A glycine set within a helix marks this site on a bacterial transketolase-like pyrimidine-binding domain-containing protein. Having no side chain, it leaves room among the methionines, leucines and threonines around it.

Target sequence: MKYFDELKRSMNFLAQDPRTVFLGQAVSVAGTAMSNTLKEVPADRLIELPVAEEMQMGMTTGLALTGLVPVSMFPRWNFLLLATNQLVNHLDKIHVMSNGGYKTKAIIRTGIGSQRPLHPQHQHVGDFTEAIRMMCSTIEVIRLEEPKDVFPAYEWALLRDDGRSTIVVEYGDYYNEK

Starting minibinder, 75 residues: KKRMLFIFVVPLEDGLIQLVEYFDGEFYLKKFKTVEEAKREVEKIEKKHGVKVKKKFVLFEGYPIFVLVKLVEYS

Structure prediction before any mutation:
Amino acid sequence: MKYFDELKRSMNFLAQDPRTVFLGQAVSVAGTAMSNTLKEVPADRLIELPVAEEMQMGMTTGLALTGLVPVSMFPRWNFLLLATNQLVNHLDKIHVMSNGGYKTKAIIRTGIGSQRPLHPQHQHVGDFTEAIRMMCSTIEVIRLEEPKDVFPAYEWALLRDDGRSTIVVEYGDYYNEK
Amino acid sequence: KKRMLFIFVVPLEDGLIQLVEYFDGEFYLKKFKTVEEAKREVEKIEKKHGVKVKKKFVLFEGYPIFVLVKLVEYS
Repeated sequence: MKYFDELKRSMNFLAQDPRTVFLGQAVSVAGTAMSNTLKEVPADRLIELPVAEEMQMGMTTGLALTGLVPVSMFPRWNFLLLATNQLVNHLDKIHVMSNGGYKTKAIIRTGIGSQRPLHPQHQHVGDFTEAIRMMCSTIEVIRLEEPKDVFPAYEWALLRDDGRSTIVVEYGDYYNEK
Repeated sequence: KKRMLFIFVVPLEDGLIQLVEYFDGEFYLKKFKTVEEAKREVEKIEKKHGVKVKKKFVLFEGYPIFVLVKLVEYS
């Protein structure tokens, strides 16, 4: 069981649901590890975005409000930082601000760009899972520690019925190693 | 093959309002200072596509978040 194969299987599973749309930069272009997990997703389910993380998260929120299930990809967590206002103040707050009137379900894929601890490439080695958890009040954050964790997390993220969205944190180092 | 039309109004950190039209792989992006300006632009987009958006602006505690969207069928 390999981490990449489980991610690909998970994306294929998500794509079977007619509500899902997949958005991000380079999602339709081969050659990135995250985009390669989408190889079997139908092209008409992909929304290729320009580089604009705040806009991407706002669109993710809007798609969820329409009853779709957006799968929004921020390949590294530091790109997700650029979207924090939309994440914290909008997507995370819809359930409370609507008094439960909207059941919105978004799946955010992000990656920890990683090195082993103590490598000198500091802007790419951070793991801010706990910081994101502390900023969010309704969004669940799930780390994919092992290949066996991948599919159950995405299945839960899709099938949950509590009006909450999920951030799934992937280990970039595992795509080729595990 | 369905063509997707999405119209979004995204409030930005700097207080501007980002209008996004996405139609079949193409973006039209514009920023406005006021919700009213954005509403007028939404009306133009509705006319262009011959549609009505069900939820033009969704307000949470007085803050506009989104203009919702209709899928456009195509031949």

That glycine is target G62. At the start, binder F8 rests against it and its neighbors M59 and L63, binder F27 covers target I47, L49, P50 and M59, and binder F60 and I65 reach the helix bearing target H90, I94 and M97. Every edit is to the binder, and each mutant is built on and compared with the current lead, the best design so far. All structures, and all gains and losses in binding, are computed estimates rather than measurements.

With F66→L, binding is expected to decrease relative to the starting design, which stays the current lead. Binder F66, in strand 5, has no steady target contact, yet the mutant cannot be placed on the target with confidence. The ring may support the binder's own fold, but the contacts do not settle this.

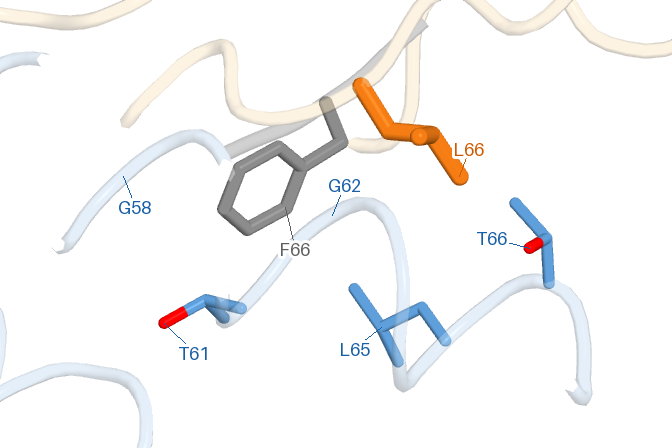
F66→L, with the old side chain gray, the new one orange, and target G58, T61, G62, L65 and T66 blue. Each close-up shows one of several predicted models, with close polar atoms joined by dashes; only those that persist from model to model count as bonds in the text.

The F27→N mutant is predicted to engage the target less strongly than the current lead. In strand 3, F27 lies against target I47, L49, P50 and M59, while the asparagine version has no reliable pose. A small polar amide is probably a poor match for this greasy patch.

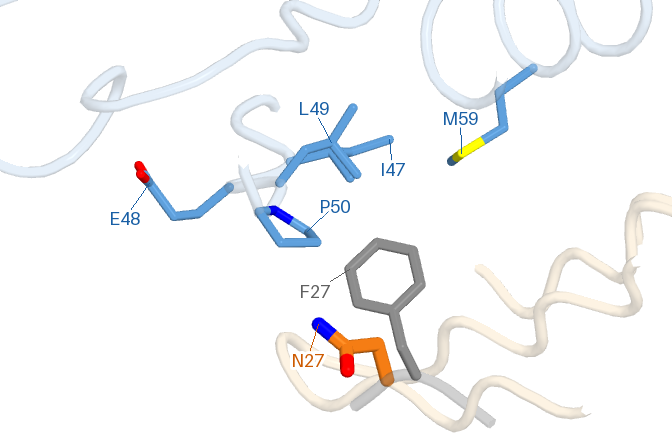
F27→N beside target I47, E48, L49, P50 and M59.

For V67→Y, the computed verdict is strongly stabilizing for binding, and the mutant becomes the current lead. Neither the valine nor the tyrosine at this strand 5 position holds a steady target contact in this comparison, so the contacts leave the large gain unexplained.

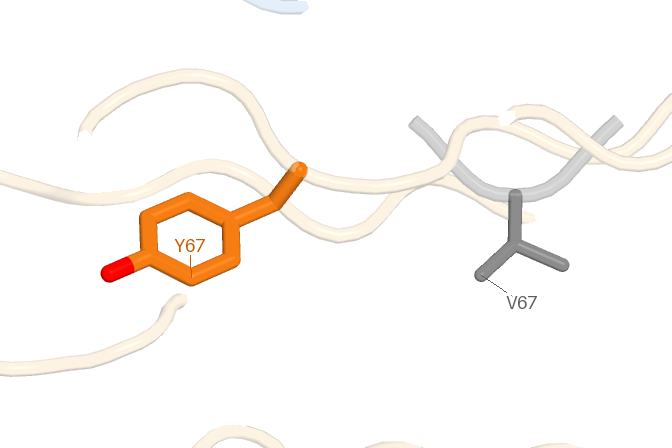
V67→Y, with the old binder laid onto the new pose and no target residue near enough to draw.

The K1→M mutant looks like a worse binder than the current lead in the prediction, and is set aside. K1, in the N-terminal loop, has no lasting contact with the target, and methionine only grazes target D44. That small difference does not explain the loss.

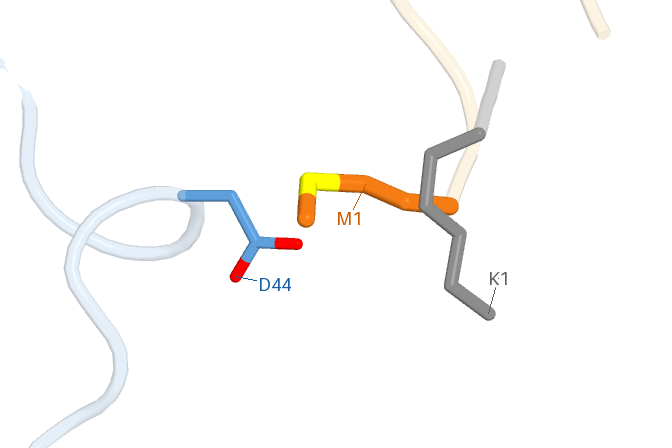
K1→M near target D44.

By the model's account, F8→V with Y22→L likely diminishes binding sharply. In strand 1, valine keeps target M59 but loses G62 and L63, while in strand 2 leucine meets target I47 as tyrosine does. The missing F8 ring is the likelier cause, though the two edits are not tested apart.

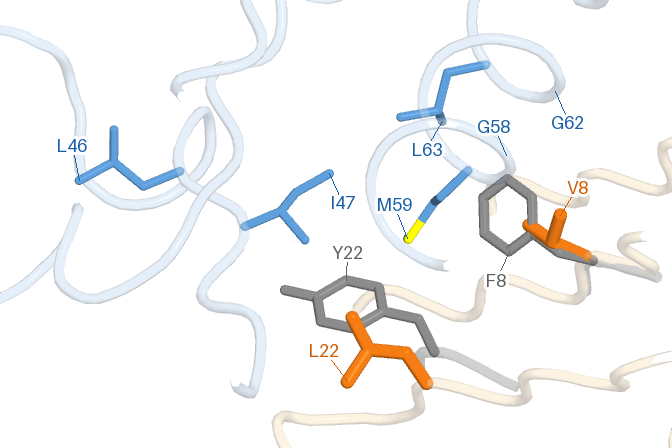
F8→V and Y22→L with target I47, M59, G62 and L63.

F6→L against the current lead: the predicted advantage goes to the mutant, which is carried forward. F6, in strand 1, touches target L63 and L68, and leucine keeps only L63. A smaller hydrophobic side chain may fit more comfortably here, although the lost contact does not itself explain a gain.

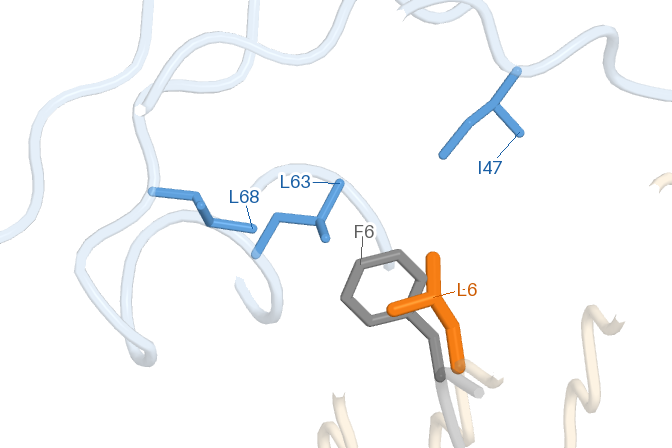
F6→L beside target I47, L63 and L68.

Once V10→F and G62→W are made together, binding is expected to increase, and both edits join the current lead. In strand 1, F10 keeps valine's contact with target G58 and adds M55, a good partner for an aromatic ring. In strand 4, binder G62 has no steady contact, whereas W62 brushes target M97 and S98. Elsewhere, binder F60 gains target Y102 and binder Q18 loses target M55. Neither edit can be credited alone.

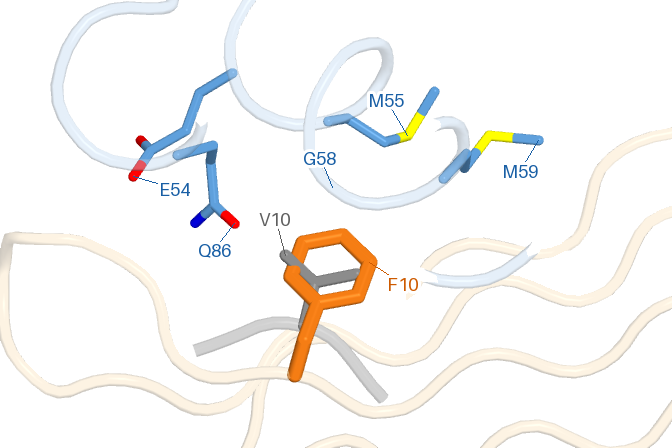
V10→F among target E54, M55, G58, M59 and Q86.

The V69→M mutant is modelled as holding the target less strongly than the current lead. Both side chains sit against target G62 and T66 from strand 5, so the contacts give no clear reason. Valine's branched shape may simply suit the strand better than flexible methionine.

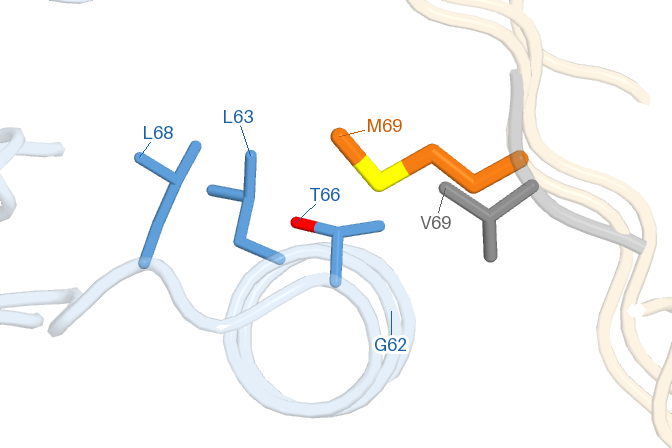
V69→M facing target G62, L63, T66 and L68.

For F8→Y, the predicted verdict is strongly destabilizing for binding. The ring still meets target M59, G62 and L63, but contacts change around it. Binder Y67, which by now sits in the interface, loses target G58 and a hydrogen bond to Q86, and binder V20 loses target M59. Binder F57 gains target L65 and Y102, and binder Y63 a hydrogen bond to target H90, evidently without compensating. The added hydroxyl probably fits poorly in this nonpolar spot.

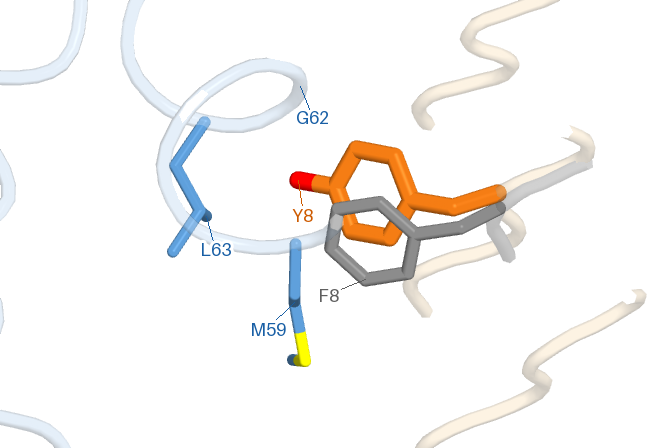
F8→Y against target M59, G62 and L63.

As modelled, Y67→L looks like a worse binder than the current lead. Y67 lies across target G58, T61, G62, L65 and H90 and forms hydrogen bonds to Q86 and H90, whereas leucine keeps no steady contact. It presumably lacks the reach, and it has no hydroxyl to offer.

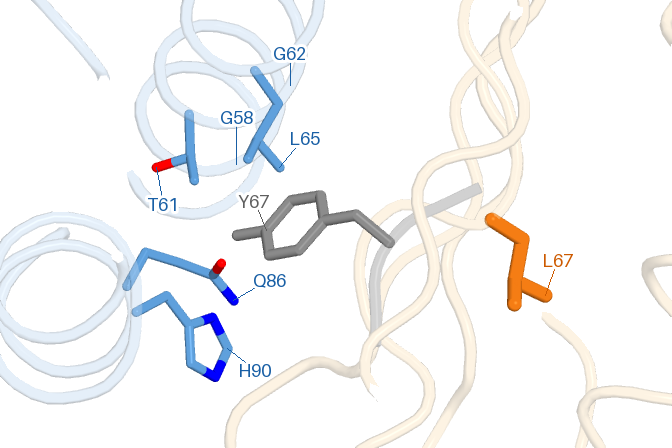
Y67→L with target G58, T61, G62, L65, Q86 and H90.

According to the model, F27→I with Y67→V likely weakens binding. I27 keeps target L49 but gives up P50 and M59, and V67 touches only target G62 and T66, without the tyrosine's hydrogen bonds. The binder shifts, bringing its F57 onto target L65 and T66 while its P11, F60 and V69 lose target H90, Y102 and G62, respectively. Either missing ring could contribute.

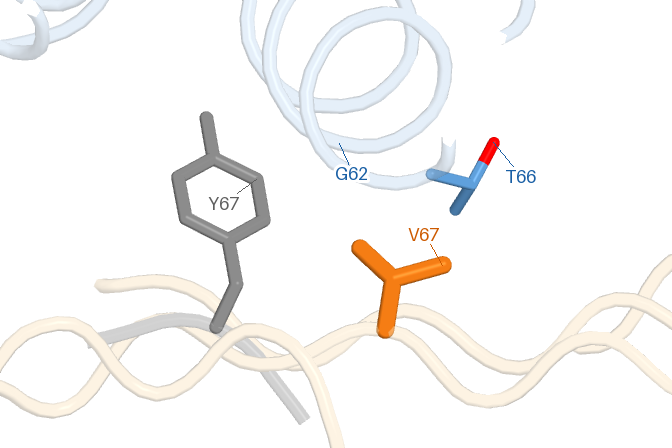
Y67→V near target G62 and T66, with the old binder laid onto the new pose.

L6→K plus V69→L versus the current lead: the computed advantage stays with the lead. L6 only skims target I47 and L63, and lysine rests on L63, putting a charged residue by a hydrophobic surface. L69 keeps target T66 but loses G62, while binder Q18 regains target M55. The cost could come from either edit.

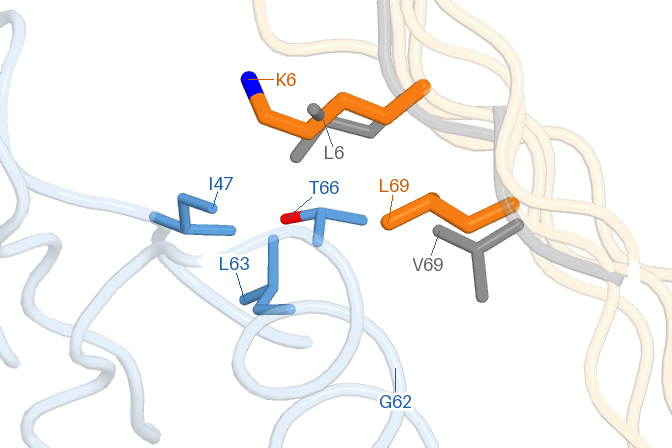
V69→L and L6→K with target I47, G62, L63 and T66.

When K1→M is made on the current lead, binding is expected to increase, and the edit is kept. K1 here just grazes target D44, whereas M1 forms a backbone-to-backbone hydrogen bond with it. Binder F10 also gains target M59, and binder W62 a hydrogen bond to the backbone of target M97. The same edit loses on an earlier lead and the D44 bond needs no particular side chain, so the benefit probably depends on the intervening edits.

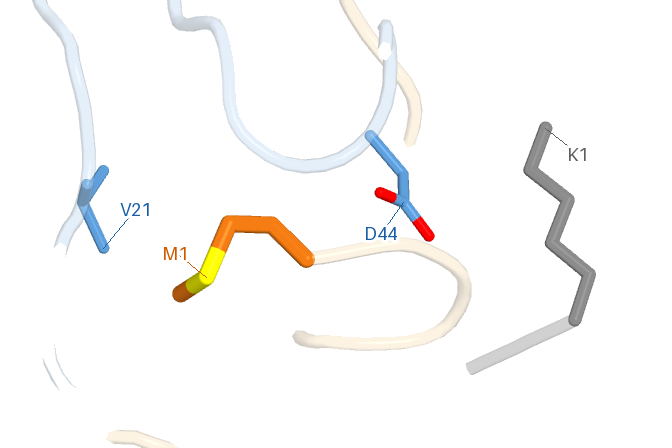
K1→M near target V21 and D44, with the old binder overlaid on the new pose.

Made on this lead, Y67→L is predicted to engage the target far less strongly. Leucine holds none of the tyrosine's contacts with target G58, T61, G62, L65 and H90, including the hydrogen bond to H90. Binder F10 also loses target M59, and binder W62 loses target S98 and its bond to M97, suggesting that the tyrosine helps seat the wider interface.

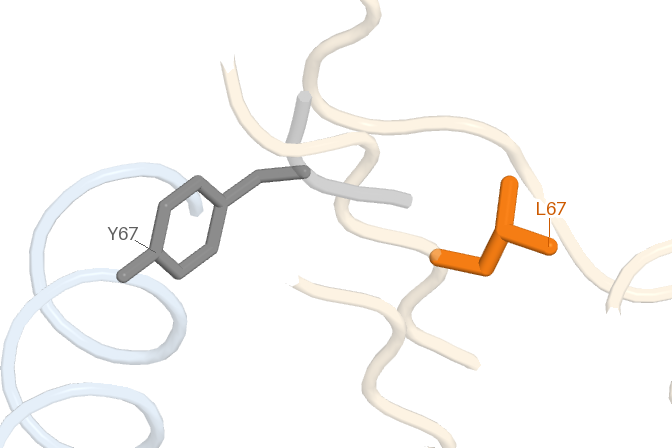
Y67→L, with the old binder overlaid on the new pose and no target residue close enough to show.

For Y67→A, the modelled verdict is strongly destabilizing for binding. Of the tyrosine's partners, alanine reaches only target G62. Binder F10 loses target M59, and binder K56 loses both packing and a hydrogen bond at target T66. Binder F57 gains target L65 and Y102, and binder L59 also reaches Y102, but these apparently cannot replace the ring and its hydroxyl.

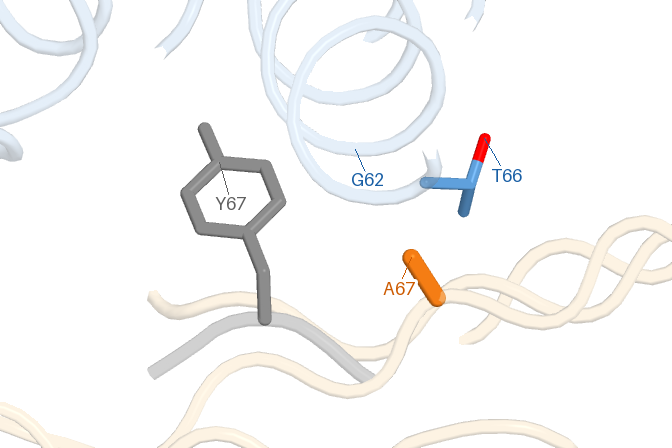
Y67→A near target G62 and T66, with the old binder laid onto the new pose.

The best design overall carries K1→M, F6→L, V10→F, G62→W and V67→Y. It is predicted to bind far better than the start, with a confidently modelled interface.

Final sequence: MKRMLLIFVFPLEDGLIQLVEYFDGEFYLKKFKTVEEAKREVEKIEKKHGVKVKKKFVLFEWYPIFYLVKLVEYS

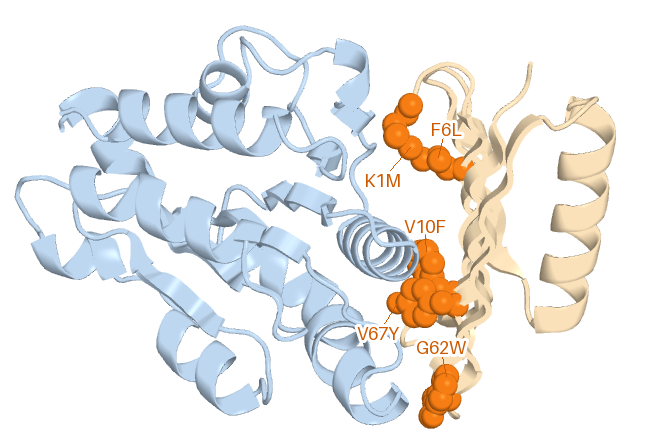
The whole final complex, with the target pale blue, the binder pale orange and the side chains that differ from the start as orange spheres.

The predictions favor a binder sheet that lays aromatic rings over the target helix carrying G58 and G62. Binder position 67 wants tyrosine, which spans both glycines and hydrogen bonds to target H90. Positions 8 and 27 want phenylalanine, the first against target M59, G62 and L63 and the second against target I47, L49, P50 and M59. Binder F10 and W62 are favored as a pair, extending coverage toward target M55 and M97.

Larger is not always preferred: leucine outranks phenylalanine at binder position 6, and valine outranks methionine at 69. Methionine at position 1 helps only in the later background. The predictions argue against smaller aliphatic side chains at 67, a hydroxyl at 8, asparagine at 27 and leucine at 66. Valine at 8, leucine at 22 or 69, isoleucine at 27 and lysine at 6 are also suspect, though each appears only in a losing pair.